# Nanobody edits against a bacterial CENP-V/GFA domain-containing protein

The target is a CENP-V/GFA domain-containing protein from Bacteria.

Target sequence: MKLEGGCYCGNVRYVAEGDPAMKAQCHCRECQYITGGSPNMFMLMPSSGFRYTKGEPKQFSRSDLDNPVTREFCPNCGTHLLTRRPGLPPVIIKIGTLDDPAQFGEPQMAIFTVDKQSFHQIPQGVPAFERLPPRA

Starting nanobody: QVQLVESGGGLVQPGGRLRLSCAASGFDFNIDSIQWYRQSPGTERELVAAILFFAPYTDYGDSVKGRFTISRDNAKTTVYLEMNSLKPEDTATYYCSAFSLDHQYWGRGTQVTVSS

The two are predicted to dock like this:
Amino acid sequence: MKLEGGCYCGNVRYVAEGDPAMKAQCHCRECQYITGGSPNMFMLMPSSGFRYTKGEPKQFSRSDLDNPVTREFCPNCGTHLLTRRPGLPPVIIKIGTLDDPAQFGEPQMAIFTVDKQSFHQIPQGVPAFERLPPRA
Amino acid sequence: QVQLVESGGGLVQPGGRLRLSCAASGFDFNIDSIQWYRQSPGTERELVAAILFFAPYTDYGDSVKGRFTISRDNAKTTVYLEMNSLKPEDTATYYCSAFSLDHQYWGRGTQVTVSS
Repeated sequence: MKLEGGCYCGNVRYVAEGDPAMKAQCHCRECQYITGGSPNMFMLMPSSGFRYTKGEPKQFSRSDLDNPVTREFCPNCGTHLLTRRPGLPPVIIKIGTLDDPAQFGEPQMAIFTVDKQSFHQIPQGVPAFERLPPRA
Repeated sequence: QVQLVESGGGLVQPGGRLRLSCAASGFDFNIDSIQWYRQSPGTERELVAAILFFAPYTDYGDSVKGRFTISRDNAKTTVYLEMNSLKPEDTATYYCSAFSLDHQYWGRGTQVTVSS
């Protein structure tokens, strides 16, 4: 699978190649902050197949946490492109940045439903977990 | 009382094999992933291999890809690193690390020495 995408203003572009390790929606509070209140729809893509093809993102990590995620976003328009999580080698691609979001298809699971808001929806038949699933 | 205990290190000739084990115990929450890191004196710690528990995914550092295999025992929380075709450049202290509920835990390490 080959994914191409970038930020809303076009200044930062990327390519991601490989098979997605997971396609999911995350309901955690941190994801709600970055999506404007929706669940975060994402794909785990192999980091070996990922590269920025135009521009450079800005990075952010919370300095008050022991093992913060690193968020990469366009410094001009603020579009969140991806997250890098300690202990998780794949990059976490934000689906809204894909040139063709239909490549996402359907989420395989809903995670961090412990933070789910009443206005969030989980598609019928999609398994839901309060945090990450205990086993693959 | 969280513990990560590495074993299986030792001295081996170039081209040889070793199997490292990482036994995890005492975790209050599910383990999300386990990684092997290595560090030689005067170098930065480098990721060798990673296995996710919540998805069927493994990954490897470029220098070990094709030679090392990470796996786990589903009946226990034990993760293995099968090291084949060992080179002098693989000489390092190997550390097991685990992530659980966004906390990172470390083992004490096991020494691997590859020399003739």

Every structure and binding effect described here is inferred by computation, not observed in an experiment.

## D32W and F53D

Problem: Residues are numbered sequentially along each chain, and the starting nanobody is the first template. In its CDR1, Asp32 packs on target Leu132. In CDR2, Phe53 shares a backbone-to-backbone hydrogen bond with target Ala136. What happens if D32W and F53D are made together?

Solution: The pair is predicted to be tolerated, with no clear change, so the template stays as it is. Trp32 now packs on target Arg85, Leu88 and Leu132, while Asp53 forms a salt bridge with target Arg135 and keeps the backbone bond. Elsewhere, binder Asn30 loses target Pro134, and binder Phe54 loses Leu88 and Leu132. The gains and losses may roughly cancel.

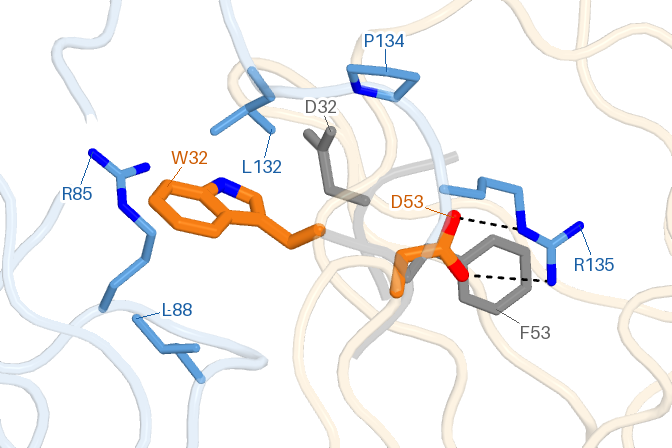
D32W and F53D, with the old side chains in gray, the new ones in orange and target residues Arg85, Leu88, Leu132, Pro134 and Arg135 in blue. Only one of the repeated predictions is pictured each time, with dashes for its possible hydrogen bonds; the description keeps to bonds found in a majority of the models.

## N30S and F99H

Problem: Asn30, in CDR1, packs on target Pro134. Phe99, in CDR3, lies against target Asn67, Pro86 and Gly87. Can the template take N30S and F99H at once?

Solution: This variant is predicted to be badly damaging, and the template is kept. The model finds no dependable placement for it, so no new contacts can be read. Histidine is smaller and more polar than phenylalanine, which may suit the surface around Pro86 poorly, but the two edits are not separated here.

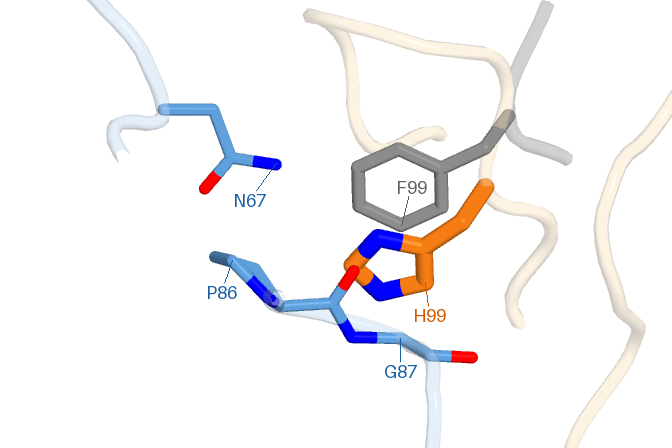
F99H, shown with target residues Asn67, Pro86 and Gly87.

## A55V and D59E

Problem: Two CDR2 positions change. Ala55 sits near target Ala21 and Ala136 but makes little contact with either, and Asp59 packs on target Pro89. What do A55V and D59E do to the interface?

Solution: Together they are predicted to be advantageous, and this variant becomes the template. Val55 now packs on target Met22. Glu59 stays against Pro89 and adds a hydrogen bond to target Ser47. A likely reason is reach, since each new side chain is larger than the old one, though the share of each edit is unknown.

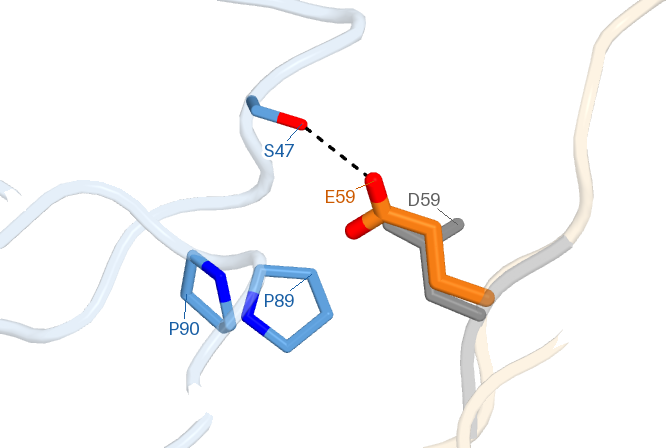
D59E, shown with target residues Ser47, Pro89 and Pro90.

## Y57I

Problem: Tyr57, in CDR2, packs on target Ala21 and Pro90. Y57I swaps its aromatic ring for a smaller, branched aliphatic side chain. Is a greasy residue enough here?

Solution: Apparently not. The edit brings a large predicted loss, and the template is unchanged. The modelled complex no longer settles into a trustworthy arrangement, so its contacts cannot be compared. Because this edit stands alone, the loss belongs to it, and the missing aromatic ring is a plausible cause.

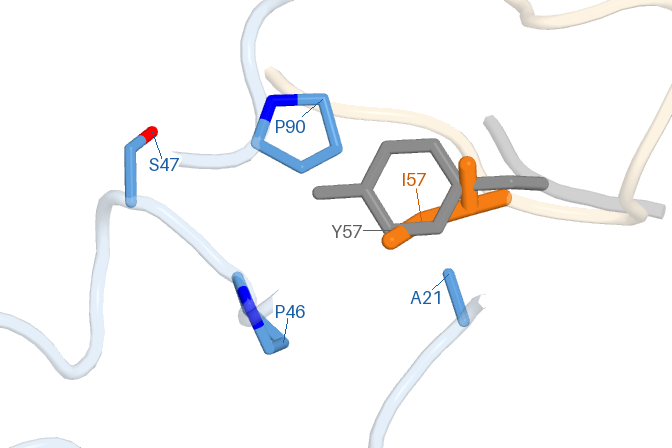
Y57I, shown with target residues Ala21, Pro46, Ser47 and Pro90.

## F53L and F99W

Problem: Phe53 still holds its backbone hydrogen bond with target Ala136, and Phe99 still packs on target Asn67, Pro86 and Gly87. How does the template respond to F53L with F99W?

Solution: It is predicted to bind about as well as before, so nothing is carried forward. Leu53 keeps the backbone bond, which does not depend on the side chain, and Trp99 touches the same three target residues. Binder Leu101 gains packing on target Phe112, while binder Ala50 loses Pro89.

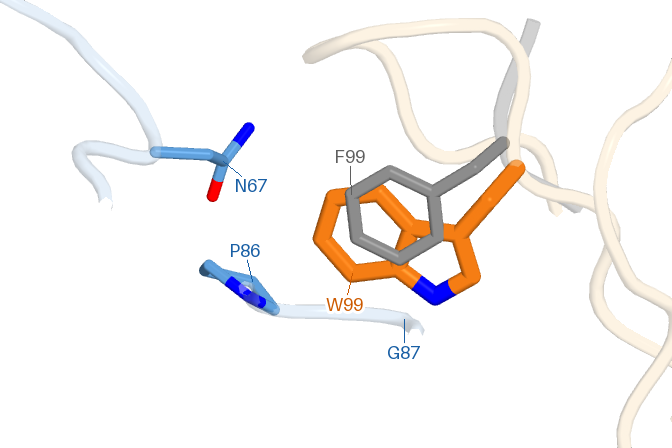
F99W, from the variant that also carries F53L, shown with target residues Asn67, Pro86 and Gly87.

## F99W

Problem: Here the CDR3 edit is made by itself. Phe99 packs on target Asn67, Pro86 and Gly87. Does F99W alone shift the balance?

Solution: No real difference is predicted, and the template stays. Trp99 packs on the same three residues as Phe99 did. Both side chains are large and aromatic, which probably explains why one can stand in for the other.

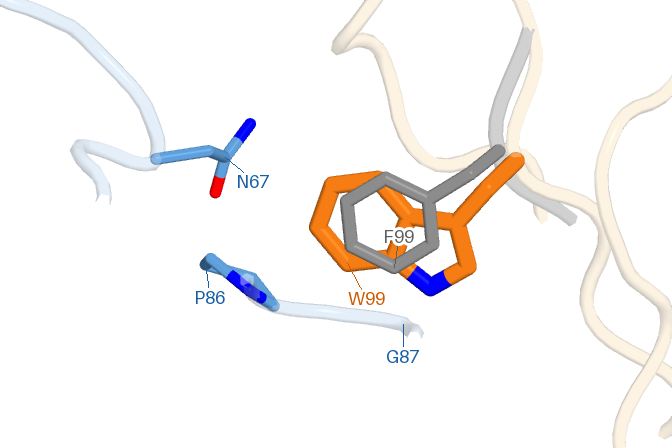
F99W as a single edit, shown with target residues Asn67, Pro86 and Gly87.

## Y57G and E59V

Problem: Tyr57 packs on target Ala21 and Pro90. Nearby in CDR2, Glu59 hydrogen-bonds to target Ser47 and packs on Pro89. What if Y57G and E59V remove both side chains' chemistry?

Solution: The variant is predicted to bind far more weakly, and the template remains. No reliable pose emerges. Glycine has no side chain to pack with, and Y57I was already damaging alone, so the change at position 57 could account for much of this. What E59V contributes cannot be told.

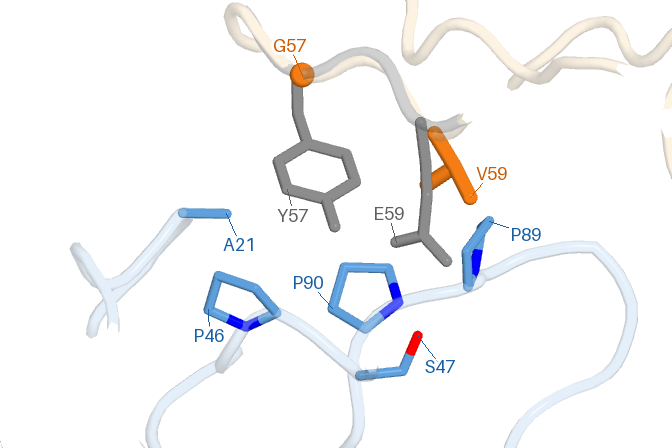
Y57G and E59V, laid onto the earlier design's pose, shown with target residues Ala21, Pro46, Ser47, Pro89 and Pro90.

## F53Y and F54R

Problem: Phe53 has its backbone bond to target Ala136. Its CDR2 neighbor Phe54 is buried against target Met22, Leu88, Leu132 and Pro133. Can this stretch accept F53Y and F54R?

Solution: The modelled interaction gets weaker, and the template is not replaced. Tyr53 packs on target Arg135 and keeps the backbone bond. Arg54 packs on Leu132 and Arg135 and hydrogen-bonds to the backbone of Pro133, but it gives up Met22 and Leu88. Binder Asn30 gains hydrogen bonds to Arg135, yet these do not rescue the variant. Arg54 probably hurts by bringing a positive charge close to the positive Arg135.

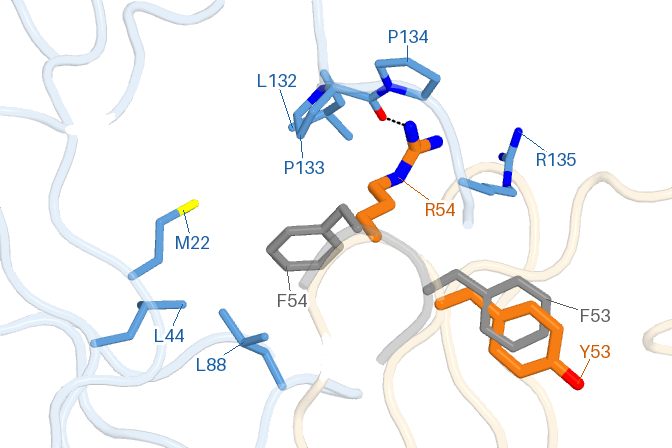
F53Y and F54R, shown with target residues Met22, Leu44, Leu88, Leu132, Pro133, Pro134 and Arg135.

## L52F and E59D

Problem: Leu52, in CDR2, packs on target Leu88 and Pro90, while Glu59 bonds to Ser47 and packs on Pro89. L52F enlarges the first side chain, and E59D shortens the second. Does the interface adapt?

Solution: A large predicted loss follows, and the template holds. The model offers no dependable contacts. Asp59 was already present in the starting nanobody, whose interface could be modelled, so the bulkier Phe52 is the likelier problem. That remains an inference, because neither edit is tried alone.

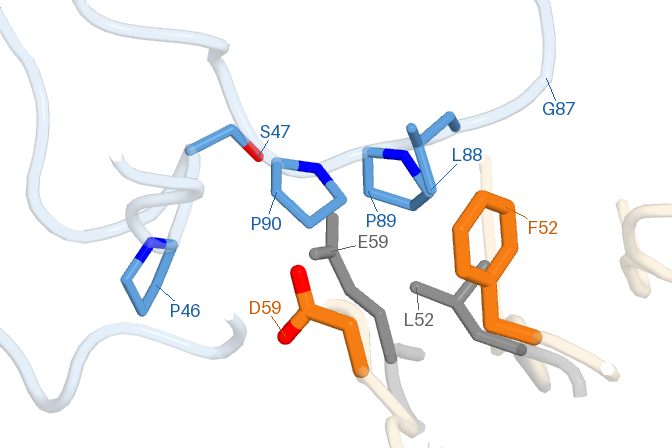
L52F and E59D, shown with target residues Pro46, Ser47, Gly87, Leu88, Pro89 and Pro90.

## V55L

Problem: Val55 packs on target Met22. V55L makes this CDR2 side chain slightly larger while keeping it nonpolar. Is more grease better?

Solution: The edit is predicted to be damaging, and the template keeps Val55. Leu55 actually touches more of the target, packing on both Ala21 and Met22, but binder Leu52 loses its packing on Pro90. The extra bulk may disturb its neighbors.

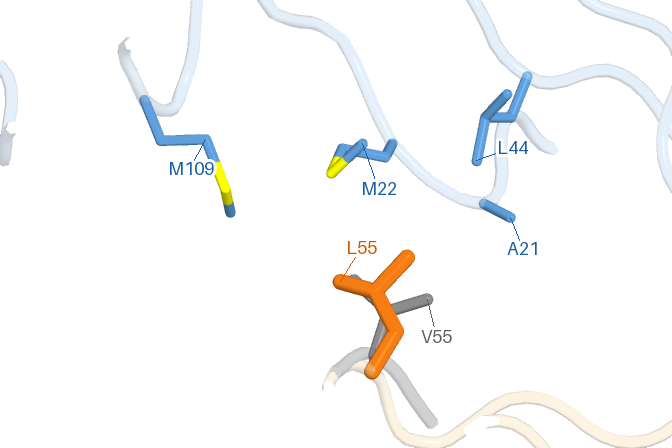
V55L, shown with target residues Ala21, Met22, Leu44 and Met109.

## Q35T and E59L

Problem: Gln35, in CDR1, uses its side chain to hydrogen-bond to the backbone of target Gly87. Glu59 bonds to Ser47 and packs on Pro89. Can Q35T and E59L replace them?

Solution: The pair is predicted to be severely damaging, and the template is retained. No confident interface is produced. Threonine is shorter than glutamine, and leucine cannot hydrogen-bond to Ser47 through its side chain, so both polar links are at risk. Which loss matters more is unresolved.

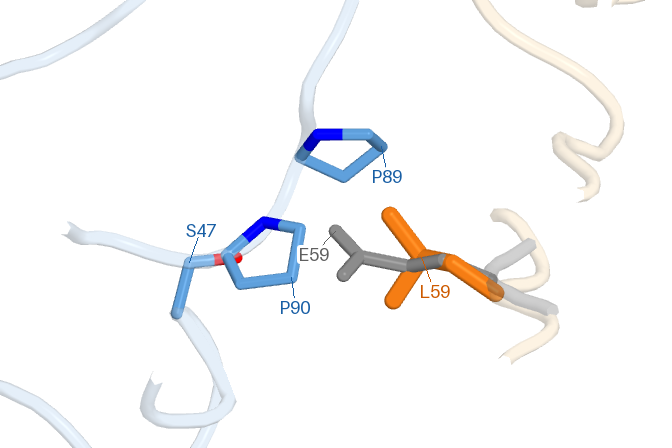
E59L, shown with target residues Ser47, Pro89 and Pro90.

## D32F

Problem: Asp32 packs on target Leu132 from CDR1. D32F puts an uncharged aromatic ring there. What does it reach?

Solution: It is predicted to be advantageous by itself, and the variant becomes the template. Phe32 packs on target Arg85, Gly87, Leu88 and Leu132. Binder Leu101 gains a backbone hydrogen bond to Arg85 and packs on Arg85 and Phe112. There are costs: Ser33 loses its bond to the Gly87 backbone, Ala50 loses Pro89 and Leu52 loses Pro90. A large nonpolar ring probably suits this mostly greasy surface better than a charged aspartate.

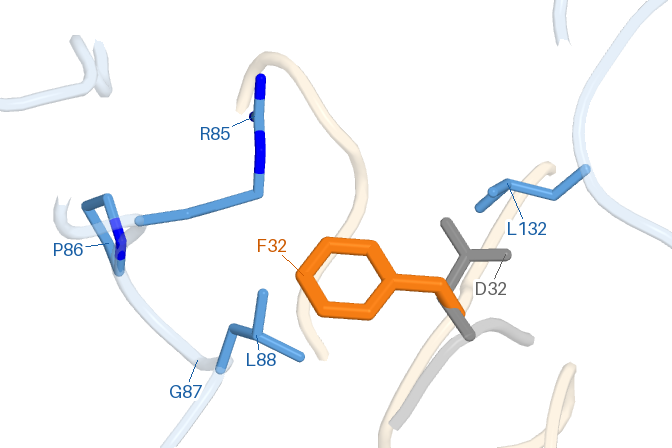
D32F, shown with target residues Arg85, Pro86, Gly87, Leu88 and Leu132.

## F53L and S100D

Problem: In the current template, Phe53 packs on target Arg135. Ser100, in CDR3, comes near target Asn67 with little contact. What do F53L and S100D do together?

Solution: The pair is predicted to bind more tightly, and it is carried forward as the template. Leu53 still packs on Arg135 and shares a backbone hydrogen bond with Ala136, while binder Ser33 regains its bond to the Gly87 backbone. Asp100 makes no steady contact. F53L brought no clear gain beside F99W earlier, so the contacts only partly explain this result, and the credit cannot be divided.

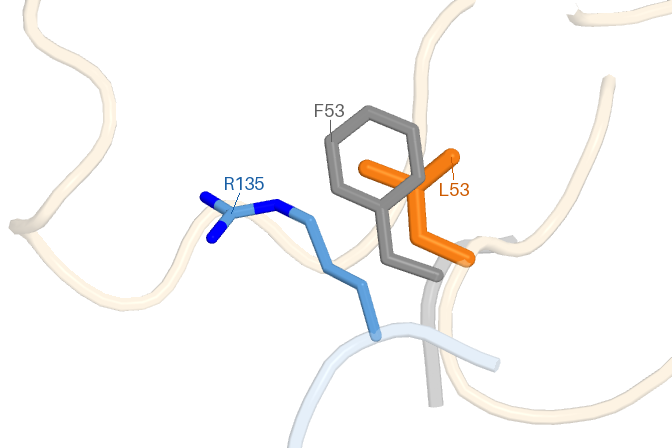
F53L, shown with target residue Arg135.

## D28T and H103D

Problem: Asp28, in CDR1, lies near target Arg135, and His103, in CDR3, lies near target Asp66 and Asn67. Neither makes much contact. Do D28T and H103D matter at this edge?

Solution: They are predicted to be neutral overall, so the template does not change. Thr28 gains a backbone hydrogen bond to Arg135, but Asp103 places a negative charge near the negative Asp66. One may offset the other.

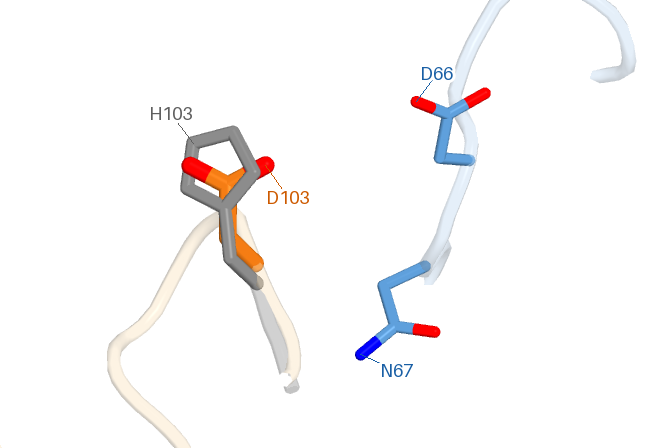
H103D, shown with target residues Asp66 and Asn67.

## L52I and Y57P

Problem: Leu52 packs on target Leu88 and Pro90, and Tyr57 packs on Ala21 and Pro90. Are L52I and Y57P acceptable substitutes?

Solution: The prediction is a heavy loss, and the template stands. Its pose cannot be trusted. Proline, like isoleucine before it, lacks tyrosine's aromatic ring, which may be reason enough. Whether L52I does harm of its own is unknown.

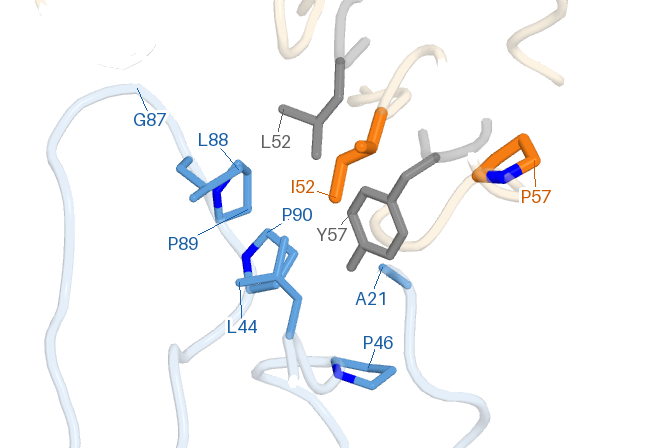
L52I and Y57P, shown with target residues Ala21, Leu44, Pro46, Gly87, Leu88, Pro89 and Pro90.

## F32M and V55E

Problem: Phe32 packs on target Arg85, Gly87, Leu88 and Leu132, and Val55 packs on Met22. F32M removes a ring, and V55E introduces a charge. Does the interface survive?

Solution: The variant is predicted to bind far more weakly, and the template is kept. No steady arrangement is found. A charged Glu55 is a poor match for nonpolar Met22, which may contribute, but the effect of F32M is not isolated.

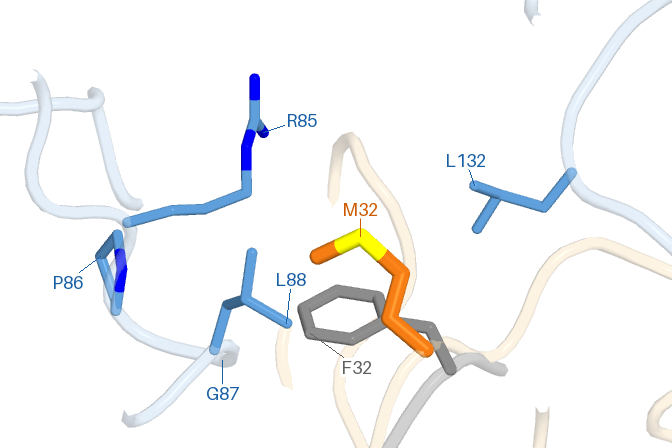
F32M, shown with target residues Arg85, Pro86, Gly87, Leu88 and Leu132.

## The best design

The overall best is the template that came from F53L and S100D. It carries D32F, F53L, A55V, D59E and S100D, and is predicted to bind far more tightly than the starting nanobody.

Best design: QVQLVESGGGLVQPGGRLRLSCAASGFDFNIFSIQWYRQSPGTERELVAAILLFVPYTEYGDSVKGRFTISRDNAKTTVYLEMNSLKPEDTATYYCSAFDLDHQYWGRGTQVTVSS

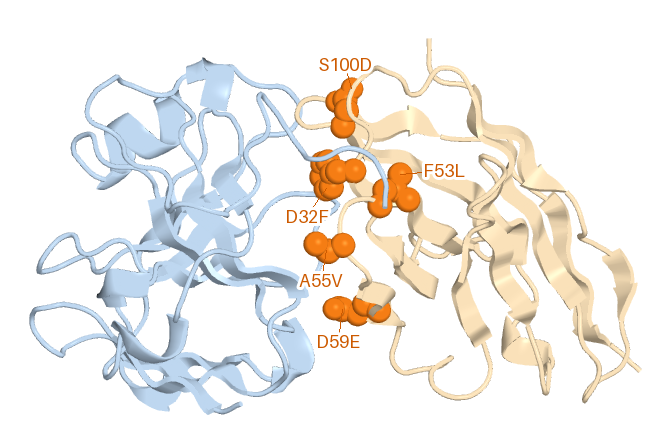
The whole final complex, with the target in pale blue, the binder in pale orange and the side chains that differ from the start as orange spheres.

## What this target wants from a binder

The predictions favor a largely nonpolar CDR2 surface with a few well-placed polar links. Position 57 wants tyrosine: isoleucine fails alone, and glycine and proline fail in pairs. Position 52 seems to want leucine, since phenylalanine and isoleucine both appear only in failing pairs. Position 54 favors a large nonpolar side chain, and position 55 favors compact valine over bulkier leucine. At position 59, glutamate can both bond to Ser47 and pack on Pro89, though its replacements were never tested alone.

In CDR1, phenylalanine at position 32 is the clearest single gain, while Gln35 is best kept for its link to the Gly87 backbone. In CDR3, position 99 accepts phenylalanine or tryptophan, and Leu101 supports the interface near Arg85 and Phe112. Position 53 is more forgiving, probably because its backbone does part of the work.

The predictions advise against positive charge near Arg135, negative charge near Asp66, and charge against Met22. They also suggest that more contact is not always better, as V55L shows.